A binder for this site on the DNA repair protein RadC, from Negativicutes, must fit helices, strands and loops where greasy side chains lie beside charged and polar ones. It has to cover the former without leaving the latter short of hydrogen bonds. Every structure and binding outcome here comes from a prediction model, not from measurement.

Target: MNKDKPLMVRDLPTGERPREKLLSAGANNLSNAELLAILLRTGTKEDSVLRVAEKLLTQQKMYNGVCSLVNLSPQEMSKVKGIGIVKAVTICAALELGKRMLQQTVENEKIINSPATLAEFLMPRLRFEQKEQFMVVLLNMKNHIIANPVISVGSLNSAIVDAREIFKVAINYSAAALIMVHNHPSGDPTPSTEDINVTNKIAEAGNILDIKVLDHLIIGNDKYISLKEQGFF

Starting nanobody: QVQLVESGGGLVRPGGSLRLSCAASGSSVSIYTMGWYRQAPGKQRELVARILTSGSTKYADSVKGRFTISRDNAKNAVYLQMNSLKPEDTAVYYCNAEGWTYRPEEYWGQGTQVTVSS

Structure prediction before any mutation:
């Protein structure tokens, strides 16, 4: 019994090695750690590449699976032993491609023409977020989504909203309109007074800039509120 | 693009009931916040009831418990069931659709008269 020696990928049966398994069984039959191990290529003397991948996946205790990697910078990933900046950049690039594929697929498949439809689209992304995230959905004159960037990630109190950041992004994308969106980690989408006040301020700025604020959605746990439909602005 | 046609108004005695219908064409009612408003002679138009795209409803205090708004997506119509009618409910009732698009889109029907009197 070798208690001090880690099991390395080369010690696995050929069909269980990540690259060979992908070729024989397809990528959908690999674990997240196995997929990451292919991108990382090598581990350390102390840890197999699979073990290094597992450590990366568990770095953020409050998130599950591959979602724990979302928004990690290459610098943050490289804090895991065995992941230098080159490996971290590789992971970030792969994640960015995945994000772009998801965004393009949804934009092509679903017409977003009501608060209910937008909420349905965003609920899977936002309902489980443990911090307030404030994002904008940018629209052209035909109500097609151009982009939906996250503007800020706030503390437990509320998202911090800066009109300059919102409209800088909107102008850069040549948006005709935008929809404000944020989540309440509590699961209760009831707007605060601050949410209503910020909405009115941003809507006024949008009128001046001819970039209309159509709505503000608050996403809770399988529930949402549209401030426009509720009559708050 | 959206046309709204109200029907079901008329004369009714106090305590009676009426059901107003709003038929829509040109687009689905499911993507709009739909509402009923009313305007009595010499008064401002006031909200009576709204049904949101989520299906949630809101009512003016003066009609809570007596009126019910509903939506039938298959018939592309919105209804207002008005029970326990009072003389102060006398007004022209308008169907409204409020759009969620870049252009300010708000559509109104022509109205239907409701008269509650002995």
């Amino acid at each position: 019994m070798n208690k001090d020696k880690p099991l390395m990928v080369r010690d696995l049966p050929t069909g269980e090695r990540p690259r060979e398994k992908l070729l024989s069984a397809g990528a959908n039959n690999l674990s997240n750690a196995e997929l990451l191990a292919i991108l990382l290529r090598t581990g350390t003397k102390e840890d197999s590449v699979l073990r290094v991948a597992e450590k990366l996946l568990t770095q953020q205790k409050m998130y599950n699976g591959v979602c724990s990697l979302v928004n990690l910078s290459p610098q943050e990933m490289s804090k895991v032993k065995g992941i230098g900046i080159v490996k971290a950049v590789t992971i970030c690039a792969a994640l960015e491609l995945g994000k772009r594929m998801l965004q393009q697929t949804v934009e092509n498949e679903k017409i977003i023409n009501s608060p209910a439809t937008l909420a349905e689209f965003l609920m899977p992304r936002l309902r489980f977020e443990q911090k307030e995230q404030f994002m904008v959905v940018l629209l052209n004159m035909k109500n097609h989504i151009i982009a939906n960037p996250v503007i800020s990630v706030g503390s437990l109190n509320s998202a911090i909203v800066d009109a300059r950041e919102i409209f800088k992004v909107a102008i850069n994308y040549s948006a005709a309109a935008l929809i404000m969106v944020h989540n309440h980690p509590s699961g209760d989408p009831t707007p605060s007074t601050e949410d209503i006040n910020v909405t009115n301020k941003i809507a006024e700025a949008g009128n001046i800039l001819d970039i209309k604020v159509l709505d503000h959605l608050i996403i809770g746990n399988d529930k949402y509120i549209s401030l426009k439909e509720q009559g708050f602005f | 693009q959206v046309q709204l046609v109200e029907s079901g108004g008329g004369l009714v005695r106090p305590g009676g009931s009426l059901r107003l219908s709003c038929a829509a064409s040109g687009s689905s009612v499911s993507i709009y916040t739909m509402g009923w408003y009313r305007q009595a002679p010499g008064k401002q138009r006031e909200l009576v009831a709204r049904i949101l795209t989520s299906g949630s409803t809101k009512y003016a205090d003066s009609v809570k418990g007596r009126f019910t708004i509903s939506r039938d997506n298959a018939k592309n119509a919105v209804y207002l069931q008005m029970n326990s009618l009072k003389p102060e409910d006398t007004a022209v009732y308008y169907c409204n659709a409020e759009g969620w698009t870049y252009r300010p889109e708000e559509y109104w029907g022509q109205g239907t008269q409701v008269t509650v009197s002995s």

Numbering runs sequentially along each chain, not by an antibody scheme. Initially, the binder's W100 in CDR3 nestles among target residues including I112, P115, L118 and I179, while its T33, R50 and T53 hydrogen-bond to target E229. Each swap alters the binder, and each mutant is compared with the parent sequence, the best design so far.

Problem. In the model, do S54N and P104G tighten or loosen the complex?

Solution. They tighten it, and both enter the parent sequence. In CDR2, N54 rests on target Y224 as serine did; in CDR3, G104 grazes target K212 as proline did. Elsewhere, binder T53 gains a hydrogen bond to the backbone of target A116, and W100 reaches target L214. Glycine's flexibility may help the loop settle, but neither swap is isolated.

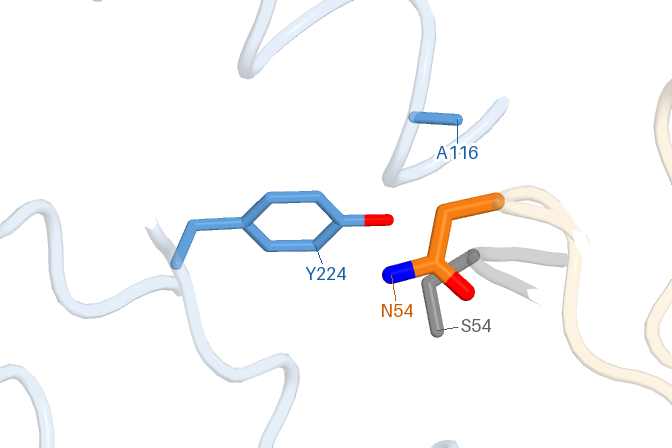
S54N near target A116 and Y224, with the old side chain gray, the new one orange and target residues blue. Only one of the repeated predictions is pictured each time, with dashes for its possible hydrogen bonds; the description keeps to bonds found in a majority of the models.

Problem. How do R50Q and G104Y alter the predicted interaction?

Solution. It is greatly diminished. Glutamine, shorter and uncharged, loses the CDR2 arginine's hydrogen bond to the backbone of target E229. Y104 only skims target K212, and the newly gained contacts with target A116 and L214 disappear.

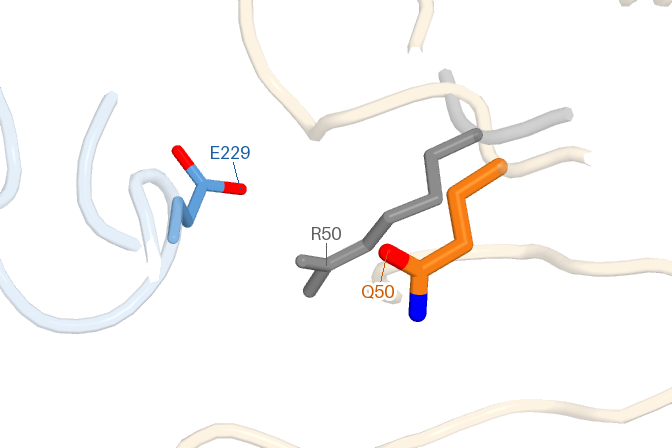
R50Q beside target E229.

Problem. Are R50N and L52K predicted to be favourable or unfavourable for binding?

Solution. Strongly unfavourable. The model cannot place this mutant reliably, so its contacts are unknown. The swaps remove both the arginine's hydrogen bond and the CDR2 leucine's packing against target E229, and either loss could matter.

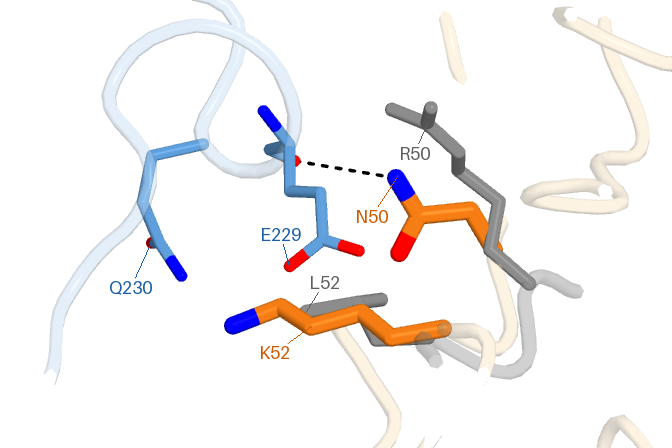
L52K and R50N near target E229 and Q230.

Problem. Do S56D and T101I tighten or loosen the modelled complex?

Solution. They tighten it, and both join the parent sequence. In CDR2, D56 hydrogen-bonds to target Q230, where serine had no lasting contact. In CDR3, threonine only brushed target N143 and L214, whereas isoleucine packs against I112 and L214, plausibly a better hydrophobic match. The binder shifts: T53 and N54 gain hydrogen bonds to target Y224, while those from R50 to target E229 and T53 to target A116 lapse.

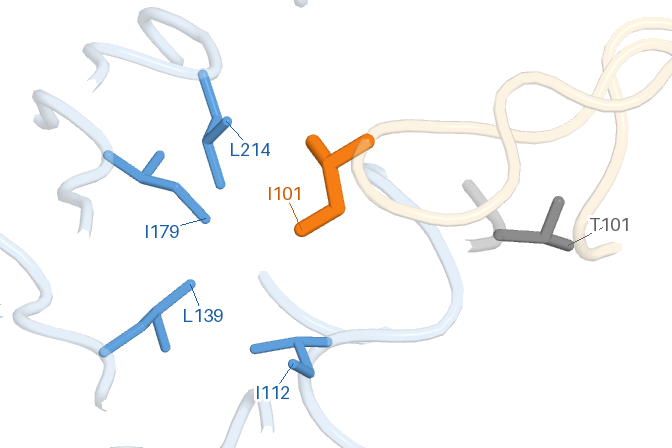
T101I among target I112, L139, I179 and L214, with the old binder laid onto the new pose.

Problem. How do N54S and Y102W change the computed interaction?

Solution. It is much diminished. Serine still touches target Y224 but loses asparagine's side-chain hydrogen bond to that residue's backbone. In CDR3, W102 leans on target N113, whereas tyrosine grazed I112 and N143. The lost bond or the bulkier ring could be responsible.

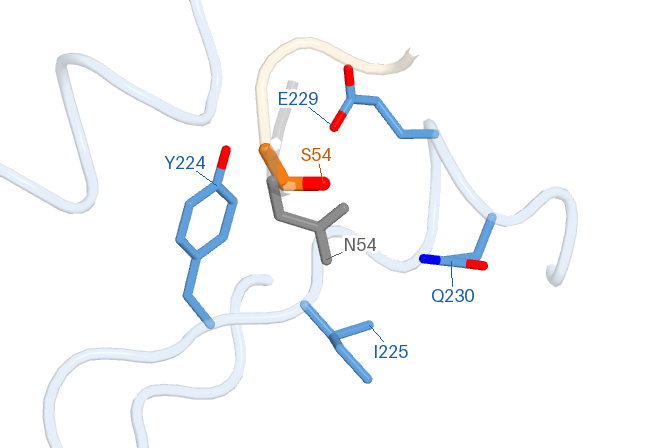
N54S near target Y224, I225, E229 and Q230.

Problem. Does the model find L52F and D56I favourable for binding?

Solution. No, strongly unfavourable, and no trustworthy pose emerges. Phenylalanine may fit poorly where leucine lay against target E229, and isoleucine's side chain cannot replace aspartate's hydrogen bond to target Q230.

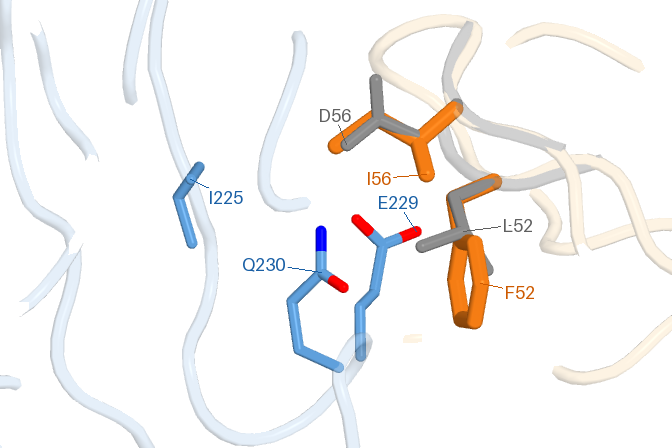
L52F and D56I near target I225, E229 and Q230, with the mutant laid onto the earlier pose.

Problem. In the model, do R50L and Y102S tighten or loosen the complex?

Solution. Neither; it is about the same, and the parent sequence stays. Since the shift, R50 hardly reaches target E229, so leucine's lack of contact probably costs little. S102 hydrogen-bonds to the backbone of target I112, while binder K58 loses its bond to target Q230.

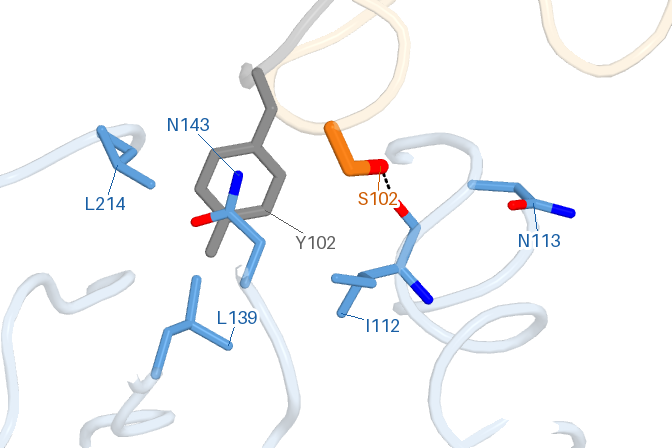
Y102S among target I112, N113, L139, N143 and L214.

Problem. How do I31V and Y102L alter the predicted interaction?

Solution. They leave it essentially unaltered and are not kept. In CDR1, the smaller valine holds target S114 but gives up N113, which binder R103 now engages. L102 packs against target I112, N143 and L214, yet this added contact brings no net gain.

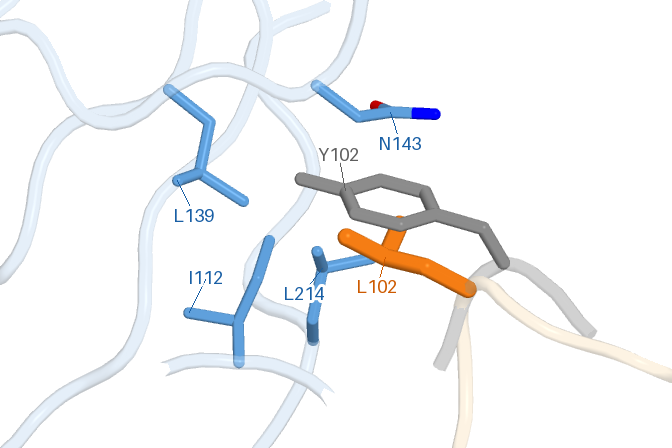
Y102L among target I112, L139, N143 and L214.

Problem. Are L52D and K58R expected to favour binding?

Solution. No, they are very unfavourable, leaving the pose unresolved. Aspartate puts negative charge where leucine met the acidic target E229, suggesting repulsion. Arginine keeps the charge of K58 in CDR2, but whether it keeps the bond to target Q230 is unknown.

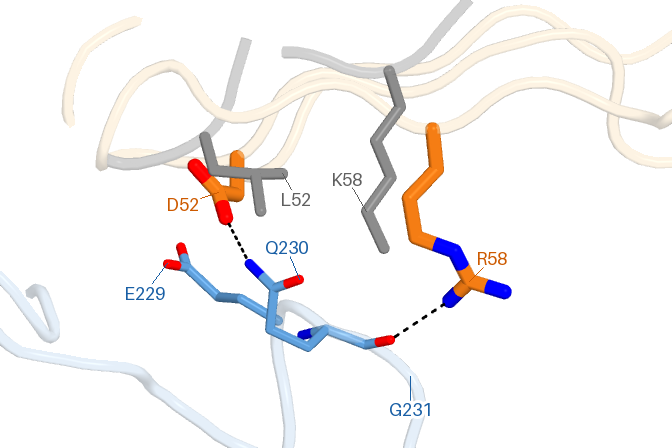
L52D and K58R near target E229, Q230 and G231.

Problem. Do I31L and I101M tighten or loosen the computed complex?

Solution. They loosen it markedly. L31 retains contact with target N113 and S114. M101 keeps target L214 but trades I112 for the polar N113 and N143, perhaps a poorer setting for a greasy chain.

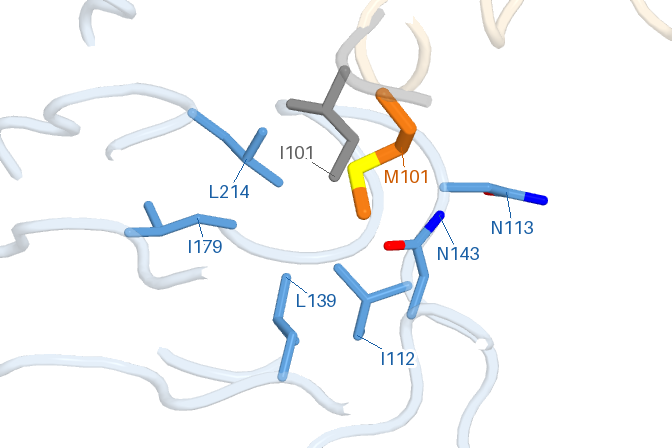
I101M among target I112, N113, L139, N143, I179 and L214.

Problem. How do N54S and I101L affect the modelled interaction?

Solution. It is sharply diminished. Position 54 loses its hydrogen bonds to target Y224. L101 leaves target I112 and L214 for N113 and N143, bonding to the latter through its backbone. Since leucine and isoleucine are isomers, shape may matter here, though serine could also explain the decline.

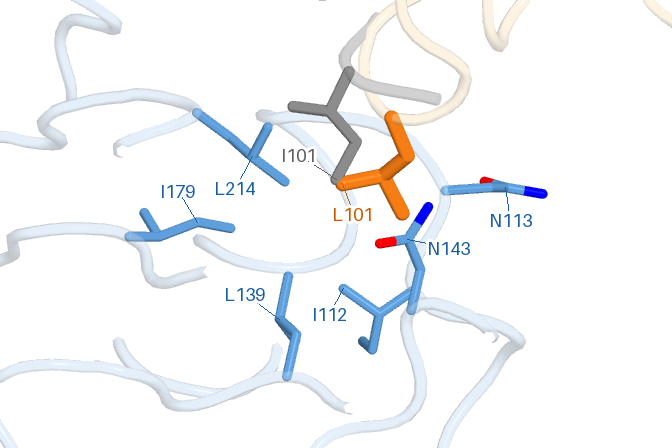
I101L among target I112, N113, L139, N143, I179 and L214.

Problem. Are D56T and K58Y predicted to be favourable or unfavourable?

Solution. Unfavourable. Both original residues hydrogen-bond to target Q230; threonine merely brushes it, and tyrosine finds no stable partner. Losing both bonds is the likely cost.

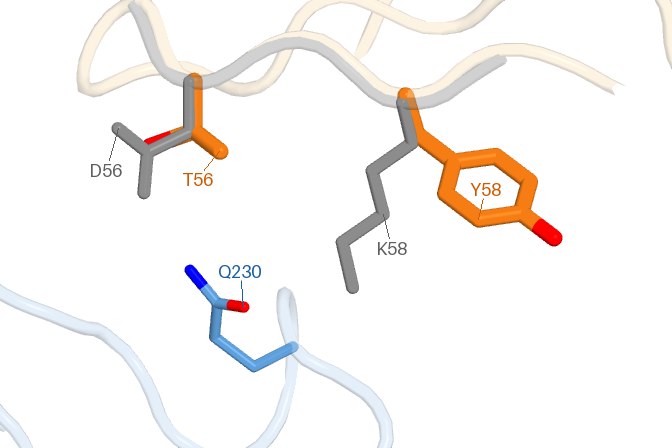
K58Y and D56T beside target Q230.

Problem. In the model, do D56V and Y102N tighten or loosen the complex?

Solution. They loosen it. Valine's side chain cannot hydrogen-bond to target Q230, and binder K58 lets go of it too. N102 gains a bond to target N143, apparently too little to compensate.

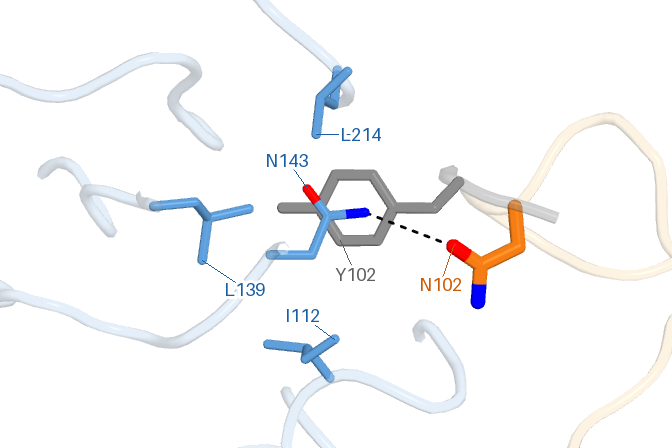
Y102N among target I112, L139, N143 and L214.

Problem. How do D56E and Y102D alter the predicted interaction?

Solution. Hardly at all, so the parent sequence stands. Glutamate preserves the carboxylate and its bond to target Q230, suggesting that either length serves. D102, like tyrosine, scarcely meets target N143.

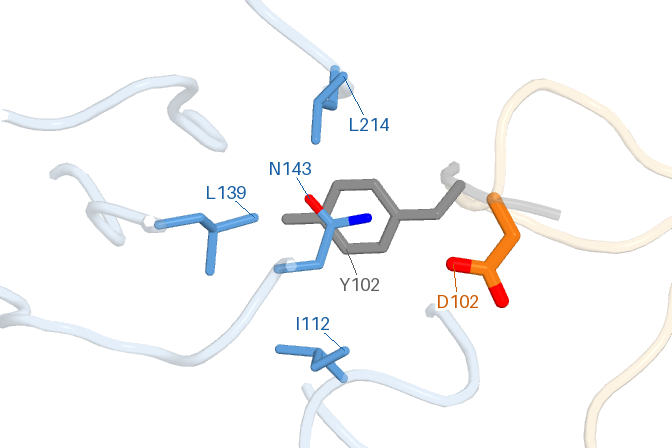
Y102D among target I112, L139, N143 and L214.

Problem. Does the model find T33V and R103E favourable for binding?

Solution. Yes, and both enter the parent sequence. In CDR1, valine replaces threonine's hydrogen bond to target E229 with packing. In CDR3, R103 had no persistent contact, whereas E103 lightly touches target K212, so opposite charges may help. Binder W100 also gains a backbone hydrogen bond to target K228. The swaps' shares cannot be separated.

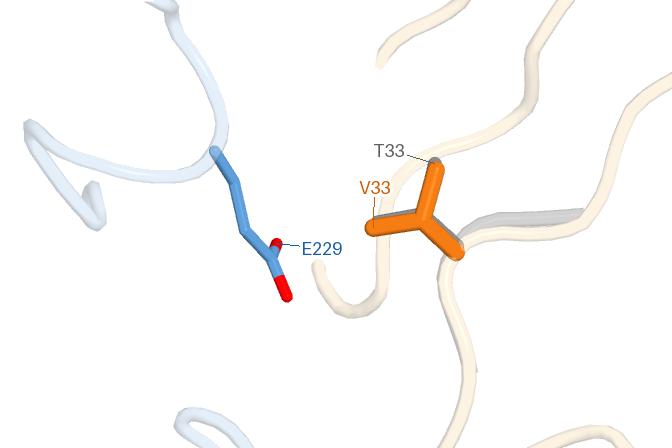
T33V beside target E229.

Problem. Do N54H and I101E tighten or loosen the modelled complex?

Solution. They loosen it greatly. Histidine keeps a hydrogen bond to target Y224, but not asparagine's full set. E101 abandons isoleucine's packing on target N143 and L214, perhaps because charge suits that partly greasy patch poorly. Some earlier contacts return, but the bonds from D56 to target Q230 and W100 to target K228 vanish.

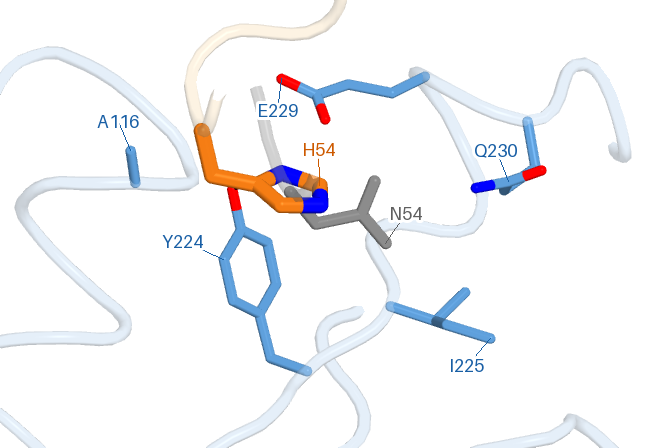
N54H near target A116, Y224, I225, E229 and Q230.

The best design carries T33V, S54N, S56D, T101I, R103E and P104G. It is predicted to bind far better than the start, with a confidently modelled interface.

Final nanobody: QVQLVESGGGLVRPGGSLRLSCAASGSSVSIYVMGWYRQAPGKQRELVARILTNGDTKYADSVKGRFTISRDNAKNAVYLQMNSLKPEDTAVYYCNAEGWIYEGEEYWGQGTQVTVSS

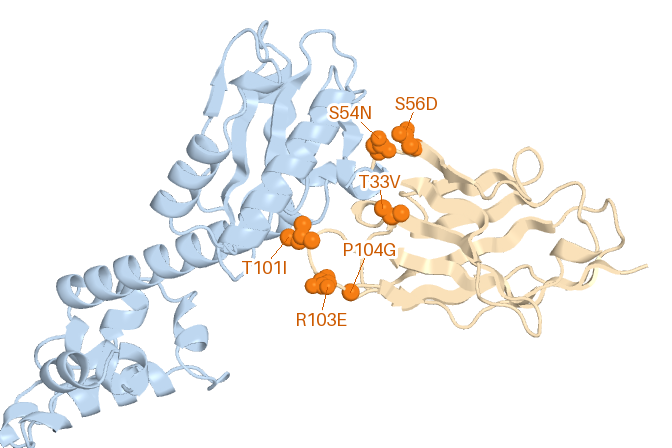
The final complex, with the target pale blue, the binder pale orange and changed side chains as orange spheres.

The predictions favour a binder with W100 against target I112, P115, L118 and I179, hydrogen-bonded to D215, and isoleucine at 101 against target L214. In CDR2, they favour T53 bonding to target Y224 and E229, asparagine at 54 for Y224, leucine at 52 against E229, and a carboxylate at 56 alongside K58 for Q230. In CDR1, I31 and V33 supply compact nonpolar packing. Binder W100 and T53 are never varied, so their importance rests on contacts alone. Position 102 accepts several side chains, and R50 appears dispensable after the shift.

The predictions discourage charged or aromatic residues at 52, serine or histidine at 54, loss of the carboxylate at 56, and methionine, leucine or glutamate at 101. Because every mutant carries two swaps, each of these preferences remains an inference.